A binder for this site, on a cytosolic protein from Bacillaceae, faces a chemically mixed surface. Acidic side chains lie beside greasy and aromatic ones on the target's helices, and a neighbouring loop offers both hydrophobic side chains and polar backbone. Covering such a surface means displacing water and giving the groups beneath acceptable partners in return. The structures and binding changes described here are a computer model's predictions, not experimental observations.

The target sequence: MNSIYDLRKFLQNYGVFIYTGDREGDLDLFEMELKQLYEWNMIDALTLQKGLIILKKELTNHKRADKSSLTKCE

The starting design, a 71-residue helical minibinder: SEARRRVLKEIVKVAKRLLLEQGLSPPAVMARSSAILMEAVEEFDDLPEQYDEVMERVEELAEKYVAEFRQ

Computed backbone of the complex, before any changes:
Amino acid sequence: MNSIYDLRKFLQNYGVFIYTGDREGDLDLFEMELKQLYEWNMIDALTLQKGLIILKKELTNHKRADKSSLTKCE
Amino acid sequence: SEARRRVLKEIVKVAKRLLLEQGLSPPAVMARSSAILMEAVEEFDDLPEQYDEVMERVEELAEKYVAEFRQ
Repeated sequence: MNSIYDLRKFLQNYGVFIYTGDREGDLDLFEMELKQLYEWNMIDALTLQKGLIILKKELTNHKRADKSSLTKCE
Repeated sequence: SEARRRVLKEIVKVAKRLLLEQGLSPPAVMARSSAILMEAVEEFDDLPEQYDEVMERVEELAEKYVAEFRQ
């Protein structure tokens, strides 16, 4: 499982079909569903981690607002 | 767009809660909550503006799937 396409197909095996027309919205929902599967012991931790890495990468690609500031100060 | 994403997540959370309360198994909850989300997305053009109508529809759909499950 190496791509967002693979993750979509994986989630479809559990009846999860998400196409809302908002890419960030879809990614947020995929993360929520993937975590839900883990919470219900339907997937293992390795599968969860692989899926989360894919989602973070895809979300980062969408947040190409050319802002590379690291905001750890509050 | 951020408001829409928040409503999308709320739809799924509400649908799962309603289905779990009626005794559907985790796999059934996953599949049916996803179906409810997609029906709402297809039916409504502006989810944040139509929030009350969307949530009413989510409840109707959840009841429909529960009735089908019990048959």

The binder meets the target with helices 1 and 2. Mutations always refer to the binder, and each variant is compared with the parent, meaning the best design so far.

Problem: Does the Glu42→Arg variant lose affinity for the target?

Solution: No, predicted affinity is about the same. Binder position 42 lies on helix 2 and makes no lasting contact with the target as either glutamate or arginine. A positive charge might seem attractive against an acidic site, but this one finds no partner. The starting design remains the parent.

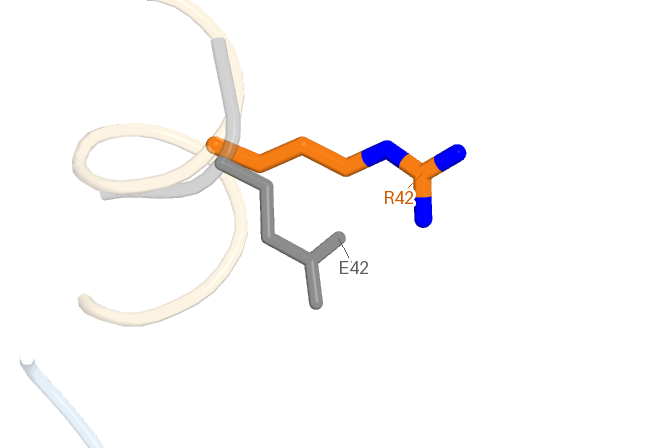
Glu42→Arg, with the old side chain in gray and the new in orange; target residues, blue in close-ups, are too distant to be drawn here. In every panel, a dashed line is a polar contact in that particular model; some don't hold up in repeat predictions, and the text doesn't count them.

Problem: If the Ser1→Lys/Arg5→Lys/Met30→Tyr variant were made, would it lose grip on the target?

Solution: Yes, its modelled grip would loosen greatly. Binder Met30, on helix 2, nestles among target Val16, Glu33, Gln36, Leu37 and Trp40. Tyrosine keeps these neighbours and adds a hydrogen bond to the backbone of target Glu33, but its rigid ring may fit less comfortably than flexible methionine. Nearby, binder Ala31 leaves target Gly15, while binder Met38 picks up target Phe17.

On helix 1, Lys5 preserves the salt bridges to target Asp22 and Glu24 but packs less extensively than arginine, and Lys1 loses serine's faint contact with target Asp22. Tyrosine is a plausible culprit, though the effects cannot be separated. None of these mutations is kept.

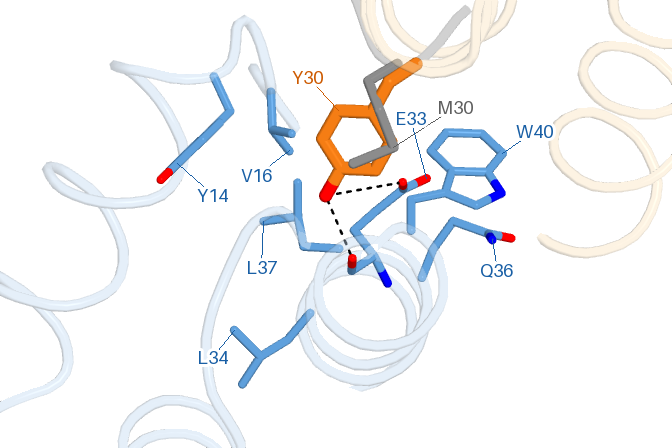
Met30→Tyr among target residues including Val16, Glu33, Gln36, Leu37 and Trp40.

Problem: Is Gln22→Ala harmful or helpful?

Solution: Helpful, according to the prediction. Neither side chain at this helix 1 position has a steady partner on the target, so contacts do not explain the gain. Alanine favors helical structure and may steady the binder itself. This variant becomes the parent.

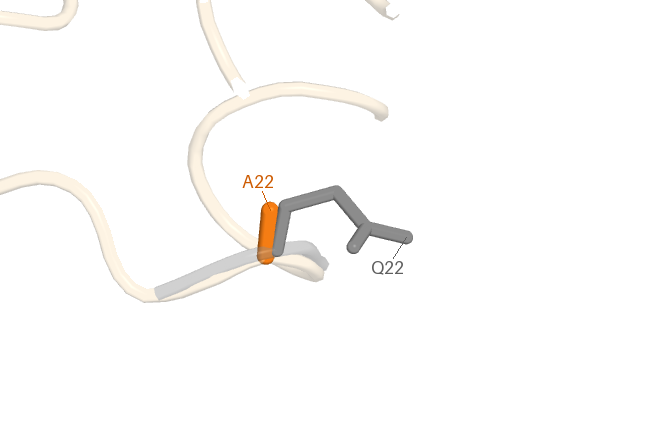
Gln22→Ala, with no target residue near enough to draw.

Problem: Does the Ser34→Ala variant lose affinity for the target?

Solution: No, computed affinity is essentially preserved. Binder Ser34, on helix 2, hydrogen-bonds to the backbone of target Phe17, whereas alanine rests against target Val16. Elsewhere, binder Leu8 reaches target Leu29, and binder Lys9 loses its salt bridge to target Asp28. The exchange of polar for nonpolar contacts seems to balance, and the parent is unchanged.

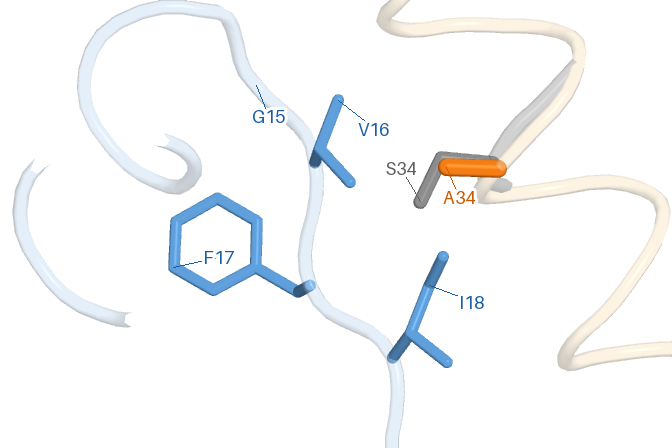
Ser34→Ala beside target Gly15, Val16, Phe17 and Ile18.

Problem: If the Leu8→Met/Ser34→Ala/Asp45→Ser variant were made, would it lose grip on the target?

Solution: No, its grip is predicted to tighten. On helix 1, Leu8 contacts only target Thr20, while the longer, unbranched methionine also reaches target Gly25 and Leu29. Binder Ala34 again trades the backbone hydrogen bond for contact with target Val16, and binder loop position 45 stays out of the interface. Binder Leu37 also gains target Leu29, although binder Arg4 loses its hydrogen bond to the backbone of target Thr20, and binder Lys9 its salt bridge.

Since Ser34→Ala alone is neutral, fuller packing around Met8 is a reasonable explanation, but the gain belongs to the combination. All three mutations pass into the new parent.

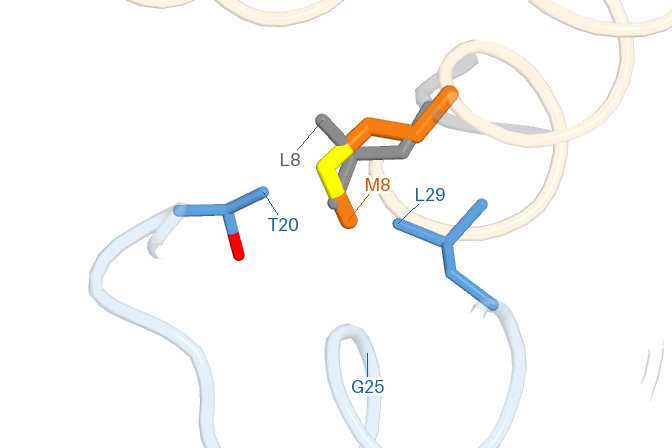
Leu8→Met with target Thr20, Gly25 and Leu29.

Problem: Is Arg5→His harmful or helpful?

Solution: Neither, as far as the model can tell. Binder Arg5, on helix 1, lies against target Asp22, Glu24 and Gly25 and forms salt bridges with the acids. Histidine covers the same residues and hydrogen-bonds to target Asp22. This suggests that packing with a polar contact can stand in for the charge pairing. The parent keeps arginine.

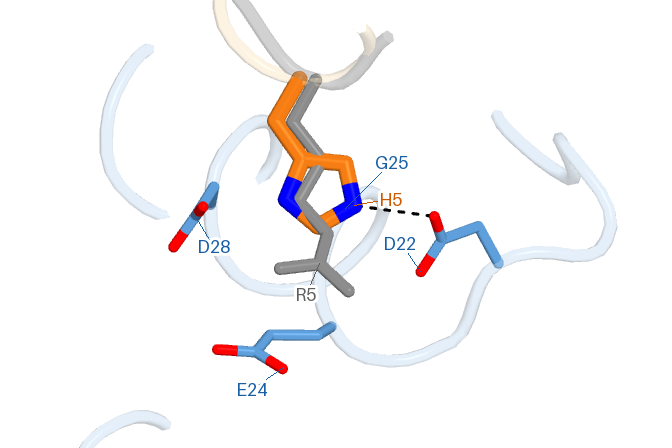
Arg5→His with target Asp22, Glu24, Gly25 and Asp28.

Problem: Does the Met38→His variant lose affinity for the target?

Solution: Yes, predicted affinity falls sharply. Binder Met38, on helix 2, lies along Ile18 and Tyr19 of the target loop. Histidine still touches target Ile18 and hydrogen-bonds to the backbone of target Phe17 and Tyr19, but no longer packs against the tyrosine. Binder Met8, Ala34 and Leu37 also lose contact with target Leu29, Val16 and Ile18, respectively. The new hydrogen bonds apparently cannot repay this wider loss of hydrophobic packing, and Met38 stays.

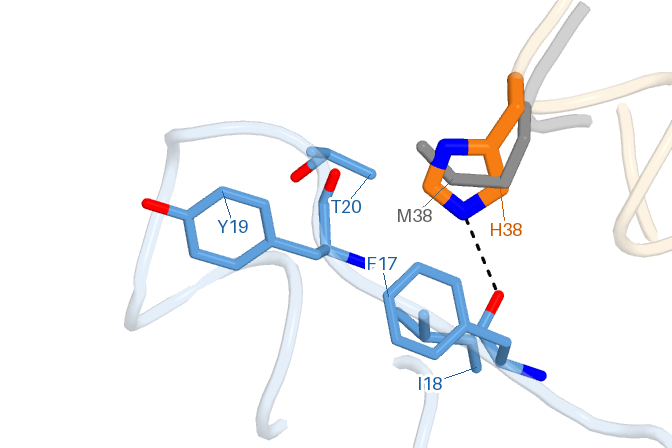
Met38→His beside target Phe17, Ile18, Tyr19 and Thr20.

Problem: If the Ser1→Lys/Lys16→His/Leu37→Ile variant were made, would it lose grip on the target?

Solution: Yes, a much looser grip is expected. On helix 1, His16 replaces lysine's salt bridge to target Glu33 with a hydrogen bond and leans on target Gln36. On helix 2, Leu37 packs against target Ile18 and Leu29, whereas isoleucine, branched closer to the backbone, only grazes the latter. Binder position 1 brushes target Asp22 either way, and binder Arg4 regains its backbone hydrogen bond to target Thr20. The lost salt bridge, the lost packing or both could be responsible. The parent stands.

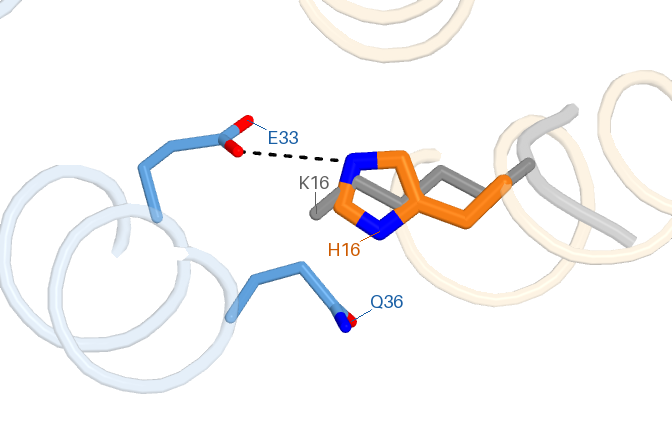
Lys16→His with target Glu33 and Gln36.

Problem: Is Val12→Arg harmful or helpful?

Solution: Very harmful, by the prediction. Binder Val12, on helix 1, sits against target Met32. Arginine keeps that contact and adds a salt bridge to target Glu33, while binder Arg4 again bonds to the backbone of target Thr20. The contacts alone do not account for the loss. One possibility is that a long, charged side chain is costly to accommodate in a largely hydrophobic space. Valine is retained.

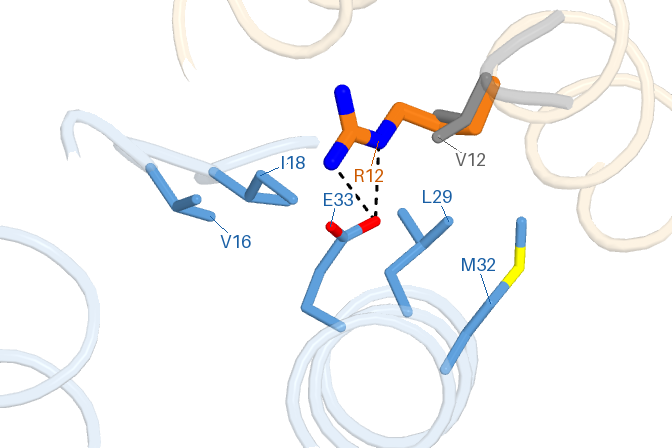
Val12→Arg among target Val16, Ile18, Leu29, Met32 and Glu33.

Problem: Does the Arg32→Ile variant lose affinity for the target?

Solution: No, modelled affinity holds about level. Although binder position 32 is on helix 2, neither arginine nor isoleucine engages the target, so the added hydrophobic surface has nothing there to cover. The mutation is not carried forward.

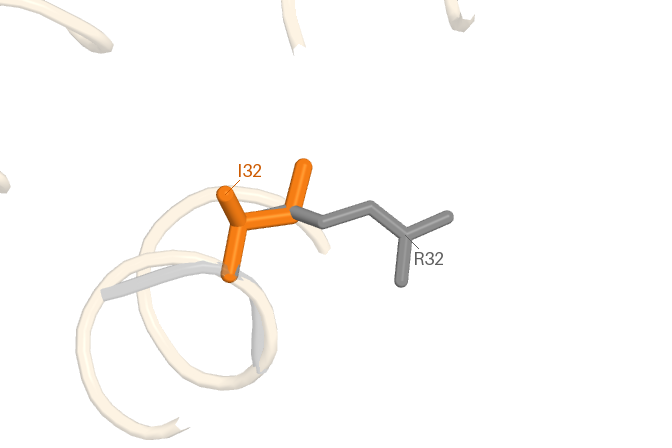
Arg32→Ile, with no target residue close enough to appear.

Problem: If the Lys9→Ile variant were made, would it lose grip on the target?

Solution: No, its predicted grip stays much the same. In the parent, Lys9 on helix 1 touches target Met32. Isoleucine extends this to target Asp28 and Leu29, but binder Pro27 parts from target Met42. The local gain may be offset by that loss, and the parent keeps lysine.

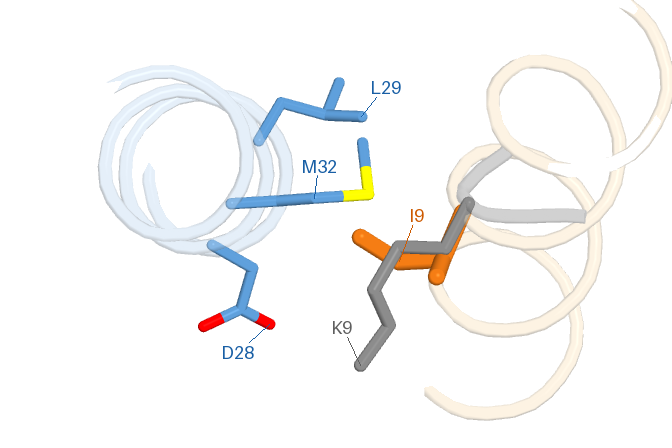
Lys9→Ile with target Asp28, Leu29 and Met32.

Problem: Is Val12→Lys harmful or helpful?

Solution: Harmful, with a large drop in computed binding. Lysine forms a salt bridge with target Glu33 but gives up valine's contact with target Met32, and binder Ala34 comes away from target Val16. Arginine fares badly here even while touching target Met32, so the likelier shared fault is length and charge where a compact nonpolar group fits. Val12 remains.

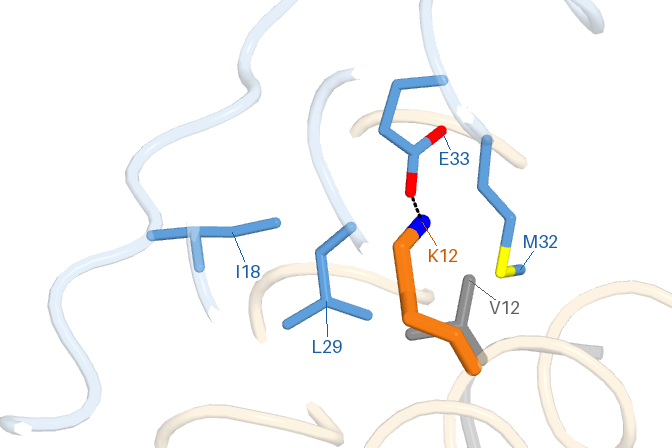
Val12→Lys with target Ile18, Leu29, Met32 and Glu33.

Problem: Does the Glu56→Arg variant lose affinity for the target?

Solution: No, affinity is predicted to be roughly preserved. Binder position 56 is on helix 3, with no stable target contact before or after. As with Glu42→Arg, reversing a charge outside the interface seems to offer little. The parent is unchanged.

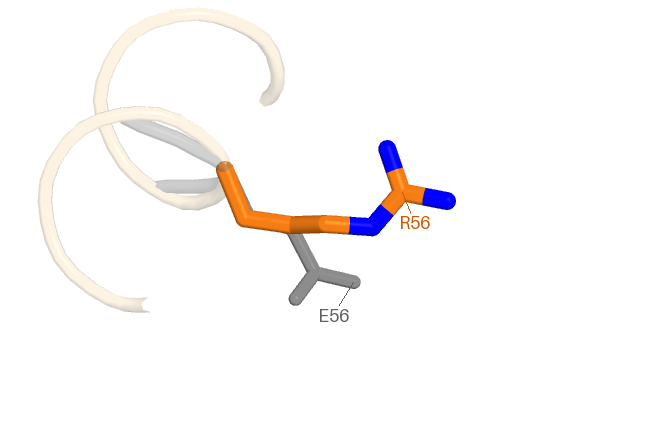
Glu56→Arg, with no target residue within drawing distance.

Problem: If the Ala31→Lys variant were made, would it lose grip on the target?

Solution: No, its computed grip would hardly change. Binder Ala31, on helix 2, meets Gly15 in the target loop. Lysine does the same and finds no further partner, perhaps because its charged tip stays in water. It is not adopted.

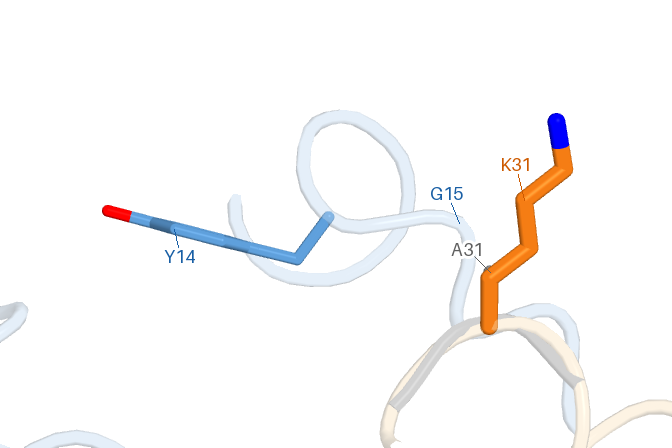
Ala31→Lys beside target Tyr14 and Gly15.

Problem: Is Met38→Leu harmful or helpful?

Solution: Strongly harmful, the model predicts. Where methionine packs against target Ile18 and Tyr19, leucine only skims the target loop from Phe17 to Thr20, and binder Leu37 loses target Ile18. Hydrophobicity alone therefore seems insufficient. Together with the histidine result, this points to methionine's reach and flexibility, and the parent retains it.

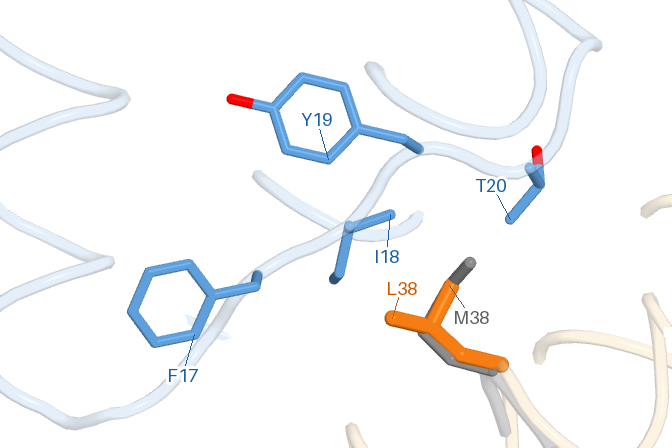
Met38→Leu beside target Phe17, Ile18, Tyr19 and Thr20.

Problem: Does the Ala31→Pro variant lose affinity for the target?

Solution: No, it gains predicted affinity. Proline touches target Gly15 just as alanine and lysine do, so the local contacts do not explain the gain, although binder Lys16 now also rests on target Gln36. Proline often disrupts helices, but here its constrained ring may favor a shape of helix 2 that suits the target. The mutation is kept.

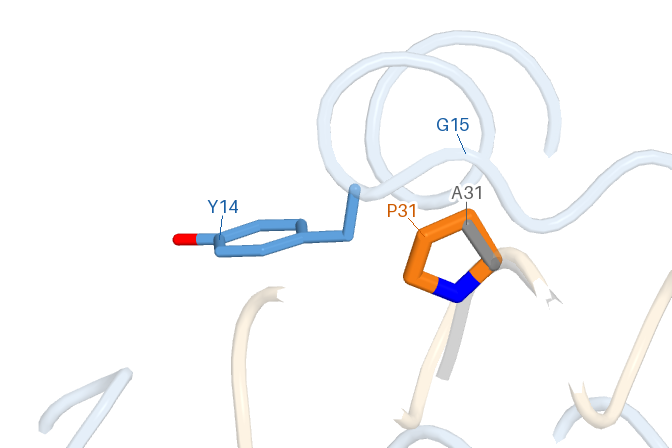
Ala31→Pro beside target Tyr14 and Gly15.

The best design overall carries Leu8→Met/Gln22→Ala/Ala31→Pro/Ser34→Ala/Asp45→Ser. It is predicted to bind far better than the starting design, and its interface is modelled with confidence.

Its sequence: SEARRRVMKEIVKVAKRLLLEAGLSPPAVMPRSAAILMEAVEEFSDLPEQYDEVMERVEELAEKYVAEFRQ

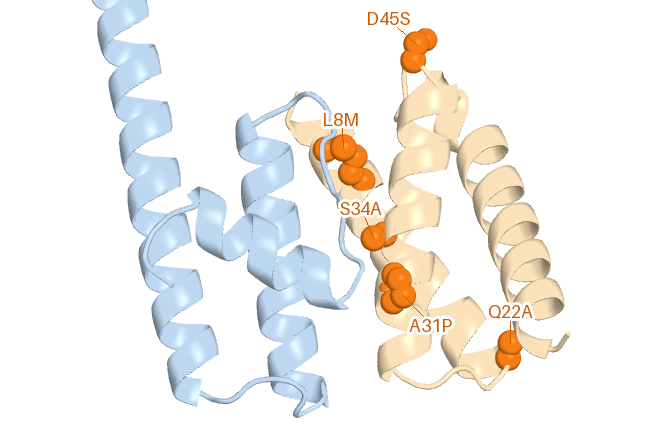
The final complex, with the target in pale blue, the binder in pale orange and the side chains that differ from the start as orange spheres.

For this target, the predictions favor closely fitted nonpolar packing with polar partners for the nearby acids. On binder helix 1, that means compact Val12 against target Met32 and, probably, flexible Met8 across target Thr20, Gly25 and Leu29. Binder position 5 meets target Asp22 and Glu24 about equally well with arginine or histidine, while binder Lys16 pairs with target Glu33.

On helix 2, the clearest preference is for Met38 along target Ile18, Tyr19 and Thr20. Binder Leu37 spans target Ile18 and Leu29, and binder Met30 joins Leu20, Pro26 and Val29 around target Trp40. Binder Lys16, Met30 and Leu37 look worth preserving, though their replacements appear only in combinations. Proline is favored at binder position 31, either small residue, serine or alanine, serves at 34, and alanine helps at 22 without touching the target.

The predictions argue against long, positively charged side chains at binder position 12 and against histidine or leucine at 38, and they show no benefit from charge reversals outside the interface. Above all, they favor preserving the hydrophobic fit over adding a salt bridge or hydrogen bond at its expense.